# Editing a helical minibinder against the ferric uptake regulation protein

The target, the ferric uptake regulation protein from Pseudomonadota: MSLHQHQHKQCISKAKIRFNNRLKQHGKSIGTYDEPVMKLLLSNHRSLSAYDIADKVSKAGKRVQPVQIYRSLEKLMDLGVVHKISTKNSYIACYKEGECKTGQFLICTECESVKEIESSLLENEIKALAEKNRFSITRETIEVLGLCAKCQKT

The starting binder, 70 residues long: GPSGGSRRSEEREAEKDRLYMRLFALQRRLAKLKRMARRSKDPRRVRILKRLIRRVQRQIQAVSEMAEAL

Predicted complex (target, then binder):
Amino acid sequence: MSLHQHQHKQCISKAKIRFNNRLKQHGKSIGTYDEPVMKLLLSNHRSLSAYDIADKVSKAGKRVQPVQIYRSLEKLMDLGVVHKISTKNSYIACYKEGECKTGQFLICTECESVKEIESSLLENEIKALAEKNRFSITRETIEVLGLCAKCQKT
Amino acid sequence: GPSGGSRRSEEREAEKDRLYMRLFALQRRLAKLKRMARRSKDPRRVRILKRLIRRVQRQIQAVSEMAEAL
């Protein structure tokens, strides 16, 4: 197992623990599609549309009703374990350890890989600017489009 | 009464479900167009497919915003 694959497994394990903890904290049970959707999103470094999710879950065994996927995604976003990437109208698992109401993403325009980054300096500056303008932040997403290291080499 | 409020909530949920179904169909079309563009070796066809992809992406954005407003 390569070093990259090893670090990825650690991130997935932490995210699964957070998912289970968030369910217990909110007093919610697992719905039919919650675990398959989370497992799929945690196993991918790419954002997936609801169609992509339904297609991949269906290939794993069961026909999936689209509305049920959207309902699961709404629940997972409310729990703070999934982010919507608005520029791609797609979804990615959140790997942050804390309250996951902010998302900072590097998005490769070639391979569509998504890397979540974490910068408290950036978060604090945006918070300070919002306070100066008497603005109350309810949700924050920063989407940065460019080329990943792999795609730059080709 | 309460049935009036419950009926409006049910109508909002039904409309949101209809928008989700429309959004899903657009996402399916987008996936197909992207596959066609990746498989095509004809630059003229790729340019046409990329224009169609951008149009569908705009439709997806509009429908997504309508669903979020509910």
């Amino acid at each position: 197992m390569s070093l990259h694959q090893h670090q990825h497994k650690q991130c997935i394990s932490k995210a699964k623990i957070r998912f289970n903890n968030r369910l217990k904290q909110h007093g919610k049970s697992i719905g039919t599609y919650d675990e398959p959707v989370m497992k799929l999103l945690l196993s991918n470094h790419r954002s997936l549309s609801a169609y992509d999710i339904a297609d991949k879950v269906s290939k794993a065994g069961k026909r999936v009703q689209p509305v049920q996927i959207y309902r699961s995604l709404e629940k997972l976003m409310d729990l703070g374990v999934v982010h919507k990437i608005s520029t791609k109208n797609s979804y990615i698992a959140c790997y942050k350890e804390g309250e996951c109401k902010t998302g900072q993403f590097l998005i490769c325009t070639e391979c569509e890989s998504v890397k979540e980054i974490e910068s408290s300096l950036l978060e604090n500056e945006i918070k300070a600017l919002a306070e100066k303008n008497r603005f109350s932040i309810t949700r924050e997403t920063i989407e940065v489009l460019g080329l990943c290291a792999k795609c730059q080499k080709t | 009464g309460p049935s009036g409020g419950s009926r409006r909530s049910e109508e909002r949920e039904a409309e949101k479900d209809r928008l989700y179904m429309r959004l899903f169909a657009l996402q399916r079309r987008l996936a197909k167009l992207k596959r066609m563009a990746r498989r095509s070796k004809d630059p003229r066809r790729v340019r046409i497919l990329k224009r169609l992809i951008r149009r569908v992406q705009r439709q997806i954005q509009a429908v997504s915003e309508m669903a979020e407003a509910l």

The binder's first helix lay across a helical patch of the target, where Ala50, Tyr51, Ala54, Pro66, Val67 and Tyr70 offered nonpolar surface beside the charged Arg71 and Glu74. Its second helix met a more polar strand-and-loop region around the target's Lys84 and Asn89.

All structures and binding outcomes here were computed, and none was measured. Each mutant was made from the working design, the best so far, and compared with it. Edited residues always belong to the binder.

## Around the target's Tyr70 and Asn89

The first mutant put phenylalanine in place of both Leu23 and Gln27. Leu23 had rested on the target's Tyr70, while Gln27 had touched its Ser49 and hydrogen-bonded to its Asn89 backbone. The prediction placed the mutant far below the working design. No reliable pose emerged; two rings may have crowded the site, and phenylalanine could not replace the glutamine's hydrogen bond.

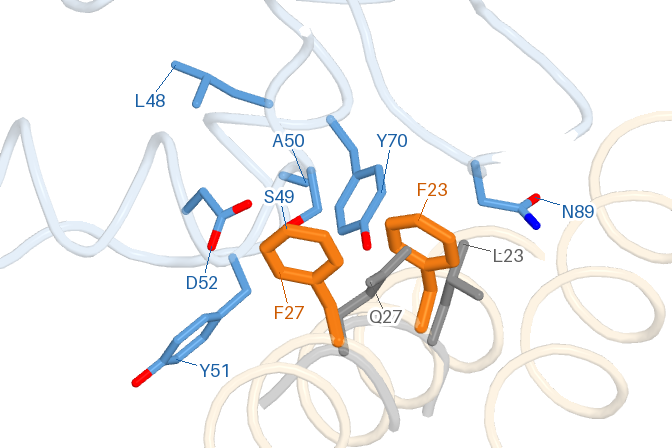
Phenylalanine in place of Leu23 and Gln27, overlaid on the earlier pose near the target's Ser49, Tyr70 and Asn89, with old side chains gray, new ones orange and target residues blue. In every panel, a dashed line is a polar contact in that particular model; the text counts only contacts that most of the models share.

Next came glutamate in place of Tyr20 and alanine in place of Leu23. Both old residues had packed against the target's Tyr70, and Tyr20 had also hydrogen-bonded to its Glu74. This was a large loss for predicted binding, with no trustworthy pose. The edits probably uncovered Tyr70 while bringing a negative charge near Glu74.

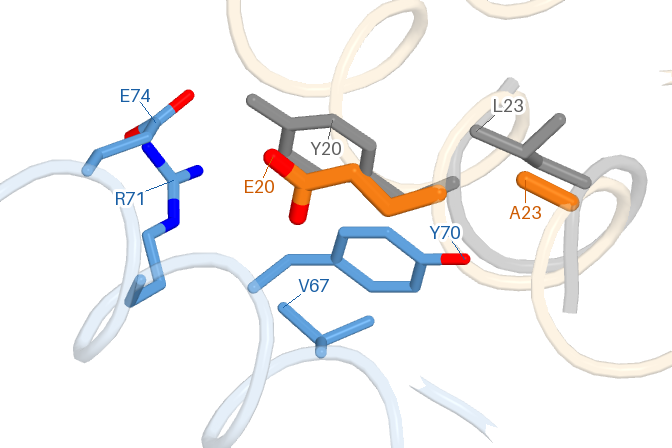
Glutamate in place of Tyr20 and alanine in place of Leu23, overlaid on the earlier pose by the target's Tyr70 and Glu74.

## From the target's Glu112 to Tyr51

Arginine in place of Lys34 came with tyrosine in place of Gln61. Lys34 had formed a salt bridge with the target's Glu112, and Gln61 a hydrogen bond with its Asn89. Predicted binding improved, and this mutant became the working design. Arg34 kept the bridge, the binder's Gln57 gained a hydrogen bond to Glu112, and Tyr61 only grazed the target's Ser86. Better engagement of Glu112 was a plausible cause, though neither edit was tested alone.

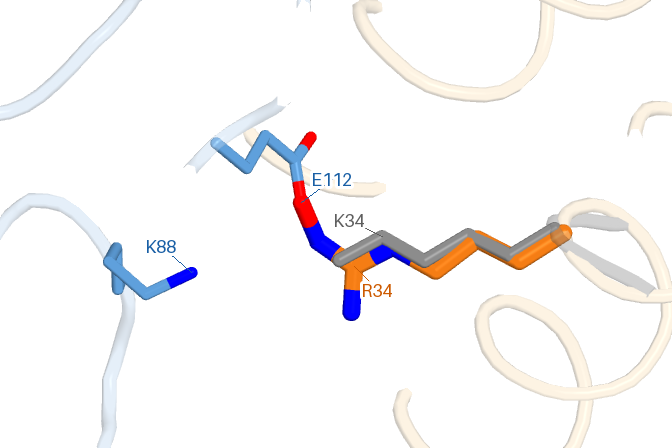
Arginine in place of Lys34 near the target's Lys88 and Glu112, with the old binder overlaid on the new pose.

The following mutant had threonine in place of Gln27, tyrosine in place of Arg28 and histidine in place of Lys50. On the target, Gln27 had reached Ser49, Tyr51 and Asn89, Arg28 had lain against Tyr51, and Lys50 had brushed Glu110. The mutant showed reduced binding in the model. Thr27 and Tyr28 both met Tyr51, and His50 made no lasting contact. Hydrogen bonds from positions 27 and 64 to Asn89 vanished, as did the one from Gln57 to Glu112, suggesting a weakened polar network.

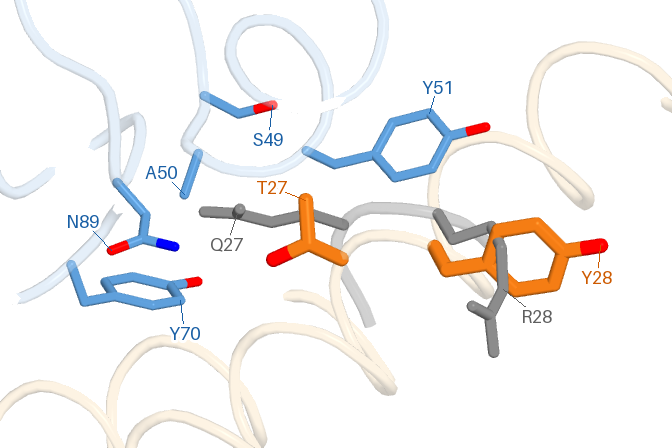
Threonine in place of Gln27 and tyrosine in place of Arg28, beside the target's Ser49, Tyr51 and Asn89.

## The target's nonpolar patch and its border

Valine in place of Phe24 was combined with aspartate in place of Lys50 and arginine in place of Gln57. Phe24 had nestled among the target's Tyr51, Ala54, Pro66 and Tyr70; Lys50 had skimmed its Glu110, and Gln57 had bonded to its Glu112. The computed result fell far below the working design, without a dependable pose. Valine was probably too small to fill the ring's space, although the charge changes may have contributed.

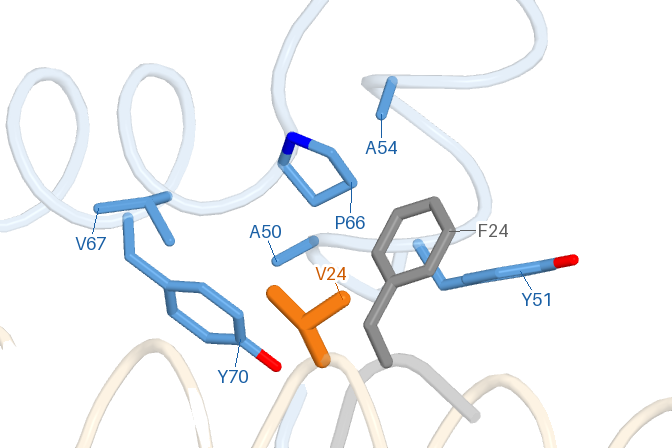
Valine in place of Phe24, among the target's Tyr51, Ala54, Pro66 and Tyr70.

Another mutant carried asparagine in place of Gln27 and tyrosine in place of Ser64. Both old residues had hydrogen-bonded to the target's Asn89, and Ser64 also to its Lys84. The pair was a heavy predicted loss, and the binder found no convincing placement. Shortening one partner of Asn89 while enlarging the other may have spoiled their fit.

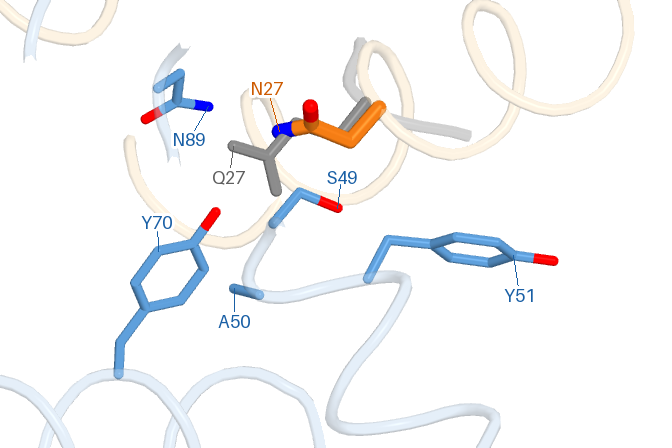
Asparagine in place of Gln27, near the target's Ser49, Tyr51 and Asn89.

Aspartate in place of Glu13, which had no steady partner, accompanied phenylalanine in place of Leu23, which had touched the target's Tyr70. Predicted binding deteriorated sharply, and the pose was again uncertain. Since the first edit was conservative, suspicion fell on the bulky ring at position 23.

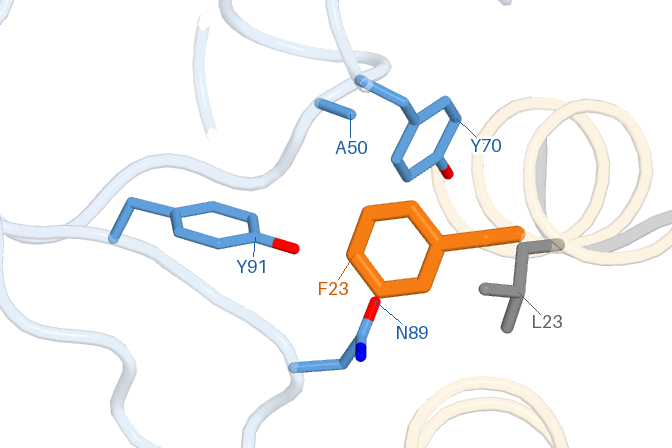
Phenylalanine in place of Leu23, overlaid on the earlier pose near the target's Tyr70 and Asn89.

Methionine in place of Tyr20 was then paired with tyrosine in place of Gln27. Tyr20 had engaged the target's Tyr70 and Glu74, and Gln27 its Ser49, Tyr51 and Asn89. This mutant showed greatly reduced binding in the calculation and yielded no credible pose. It possibly removed a useful ring at one position and added an ill-fitting one at the other.

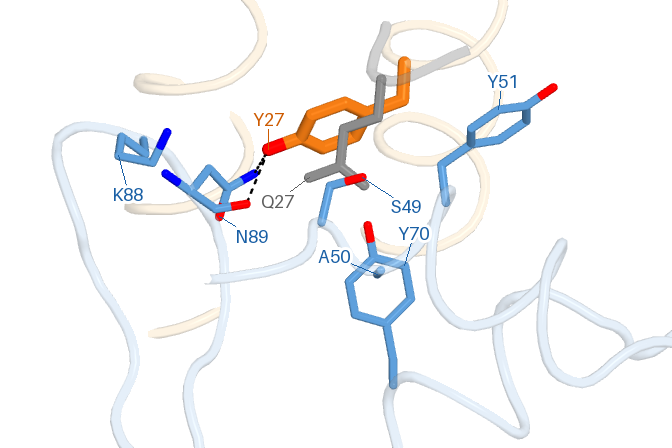
Tyrosine in place of Gln27, near the target's Ser49, Tyr51 and Asn89.

## The target's helix from Val67 to Glu74

Three edits came together: glutamate in place of Asp17, tryptophan in place of Tyr20 and lysine in place of Arg28. On the target, Asp17 had touched Val67 and paired with Arg71, Tyr20 had contacted Tyr70 and Glu74, and Arg28 had leaned on Tyr51. The prediction put this mutant above the working design, so all three were carried forward. Trp20 gave up the hydrogen bond to Glu74 but spread across Val67, Tyr70, Arg71 and Glu74. Glu17 kept its salt bridge and added packing on Arg71, while Lys28 stayed on Tyr51. Broader coverage of this helix likely helped.

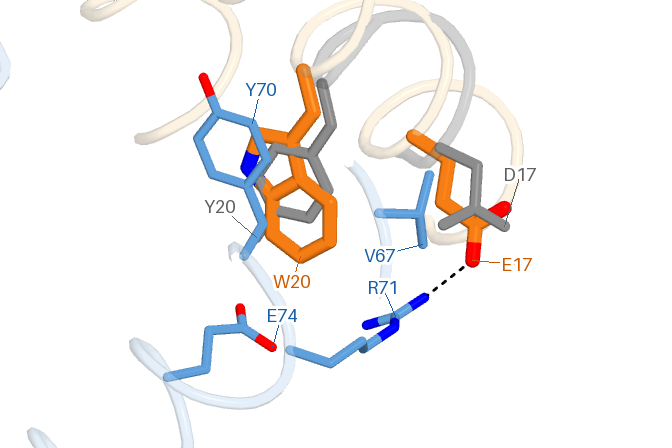
Tryptophan in place of Tyr20 and glutamate in place of Asp17, against the target's Val67, Tyr70, Arg71 and Glu74.

Lysine in place of Glu17 and glutamine in place of Met21 altered the partner of the target's Arg71 and a side chain resting on its Pro66 and Val67. They amounted to a loss for predicted binding. Lys17 still touched Val67 but set a positive charge near Arg71, and Gln21 hardly reached Pro66 or Val67. Repulsion and thinner nonpolar packing could each have contributed.

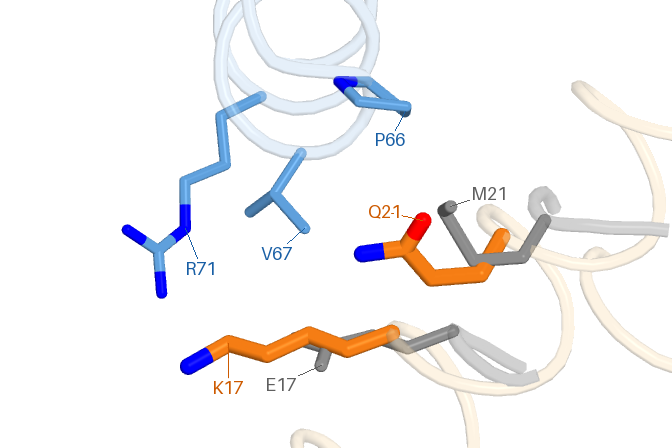
Lysine in place of Glu17 and glutamine in place of Met21, by the target's Pro66, Val67 and Arg71.

## Between the target's Tyr70 and its strands

The next mutant had phenylalanine in place of Leu23, leucine in place of Phe24 and arginine in place of Ser64. Leu23 and Ser64 had both contacted the target's Asn89, while Phe24 had filled the nonpolar patch. Modelled binding dropped steeply, leaving no reliable pose. A third poor result with Phe23 strengthened the case against it, though shrinking position 24 or enlarging position 64 could also have been responsible.

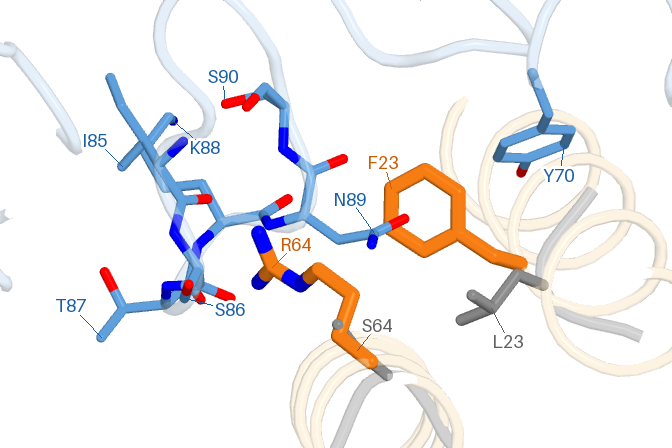
Arginine in place of Ser64 and phenylalanine in place of Leu23, overlaid on the earlier pose near the target's Tyr70, Thr87 and Asn89.

Glutamate in place of Leu23 came with glutamine in place of Tyr61, restoring the original residue there. Leu23 had been lying against the target's Asn89, and Tyr61 against its Thr87. The mutant showed improved predicted binding and became the working design. Glu23 packed on the target's Tyr70, and Gln61 regained its hydrogen bond to Asn89, although Gln27 lost one to that residue. Glutamate may have suited this spot by packing with its carbon stem while leaving its charge solvated.

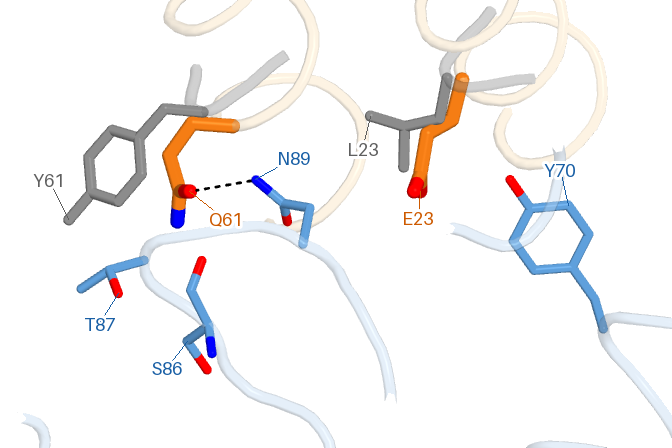
Glutamate in place of Leu23 and glutamine in place of Tyr61, near the target's Tyr70, Thr87 and Asn89.

## Beside the target's Arg71

Isoleucine in place of Trp20 was tried with glycine in place of Ala25. Trp20 had spanned the target's helix from Val67 to Glu74, whereas Ala25 had no stable contact. The prediction ranked this mutant far beneath the working design. Ile20 reached only Tyr70, and Gly25 remained out of contact. Lost coverage was the likely cost, perhaps compounded by glycine destabilizing the binder's helix.

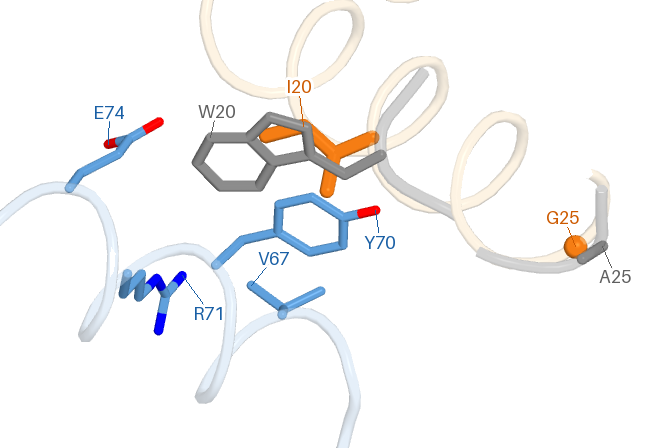
Isoleucine in place of Trp20, facing the target's Val67, Tyr70, Arg71 and Glu74, in the mutant that also had glycine in place of Ala25.

Glutamine in place of Lys16 and serine in place of Glu17 changed the residues salt-bridged to the target's Glu74 and Arg71, respectively. This made little difference to predicted binding, and the working design stayed. Hydrogen bonds replaced both bridges, and the like-charge pairing of the binder's Lys16 with Arg71 disappeared. Neutral polar partners were apparently sufficient here.

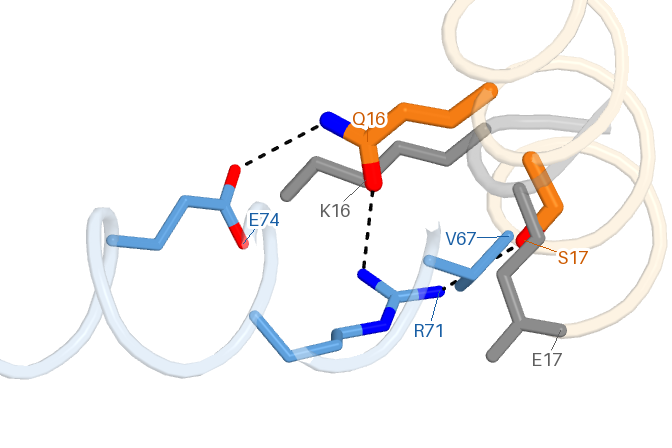
Glutamine in place of Lys16 and serine in place of Glu17, by the target's Val67, Arg71 and Glu74.

Two starting residues returned with aspartate in place of Glu17 and leucine in place of Glu23. Glu17 had met the target's Val67 and Arg71, and Glu23 its Tyr70. Predicted binding deteriorated greatly. Both replacements kept those contacts, but Gln61 lost its bond to the target's Asn89, while Gln27 gained one and left the target's Ser49. These shifts did not readily explain so large a drop. Because even serine had been tolerated at position 17, the result hinted that Glu23 mattered.

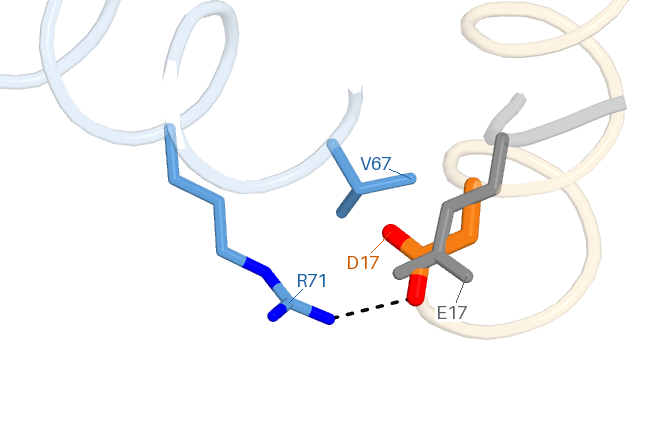
Aspartate in place of Glu17, beside the target's Val67 and Arg71.

## Across the site to the target's Lys84

Leucine in place of Trp20 was joined by glutamine in place of Ser64. Trp20 had covered the target's Val67 to Glu74 surface, and Ser64 had hydrogen-bonded to its Lys84 and Asn89. The mutant showed much weaker computed binding. Leu20 touched only Tyr70, and Gln64 held Asn89 but not Lys84. Although Met21 gained contact with Tyr70, Glu23 left it, and Lys16 and Glu17 lost their salt bridges. The large ring may have helped position its neighbours.

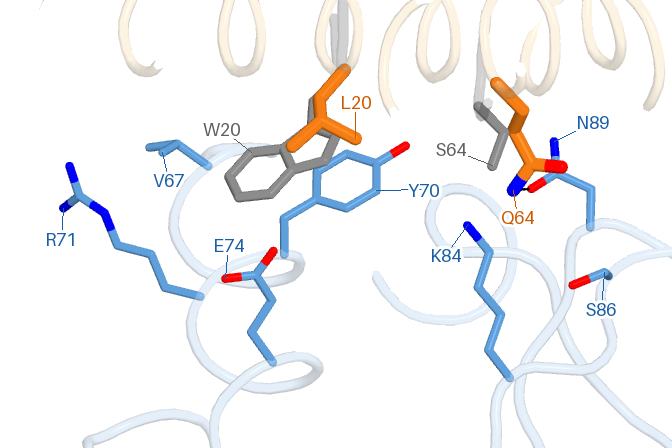
Leucine in place of Trp20 and glutamine in place of Ser64, with the target's Tyr70, Arg71, Lys84 and Asn89.

Asparagine in place of both Gln27 and Gln61 came with tyrosine in place of Ser64. All three old residues had hydrogen-bonded to the target's Asn89, Gln27 through its backbone. The prediction placed this mutant below the working design. Asn27 still bonded to Asn89, but Asn61 scarcely reached it. Tyr64 packed on the target's Lys84, which lost its salt bridge to the binder's Glu68. The original lengths seemed better matched to this polar surface.

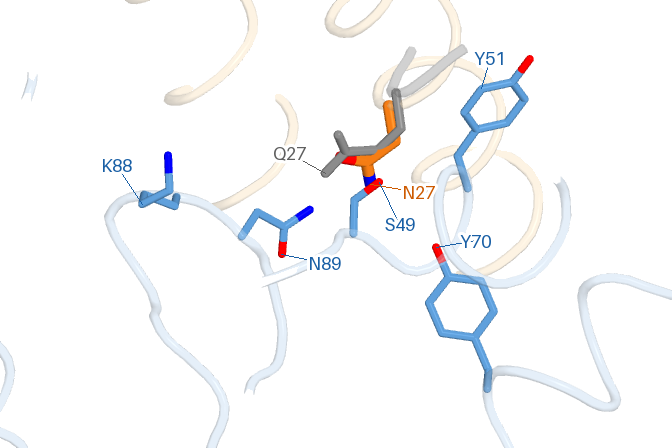
Asparagine in place of Gln27, near the target's Ser49, Tyr51 and Asn89.

## The whole interface

The best design carried Glu17, Trp20, Glu23, Lys28 and Arg34 as its changes from the start. It was predicted to bind far better than the starting binder, with a confidently modelled interface.

Its sequence: GPSGGSRRSEEREAEKERLWMREFALQKRLAKLRRMARRSKDPRRVRILKRLIRRVQRQIQAVSEMAEAL

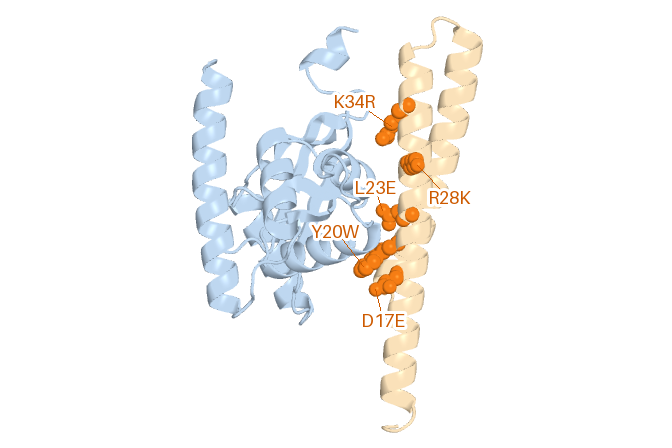
The final complex, with the target pale blue, the binder pale orange and side chains differing from the start as orange spheres.

Edits always came in groups, so preferences at single positions remain inferences. The predictions favored an aromatic centre on the binder: tryptophan at 20 across the target's Val67 to Glu74, and phenylalanine at 24 among its Ala50, Tyr51, Ala54, Pro66 and Tyr70. Beside these, they favored methionine at 21, glutamate at 23 and a long side chain such as lysine at 28.

Around that centre, the predictions favored Gln27, Gln61 and a small Ser64 bonding to the target's Asn89, with Glu68 facing its Lys84 and Arg34 facing its Glu112. Positions 16 and 17 accepted either complementary charges or neutral hydrogen-bonding residues. They argued against nonaromatic residues at 20 or 24, phenylalanine at 23, rings or shorter side chains at 27, bulk at 64, and a positive charge at 17 opposite the target's Arg71.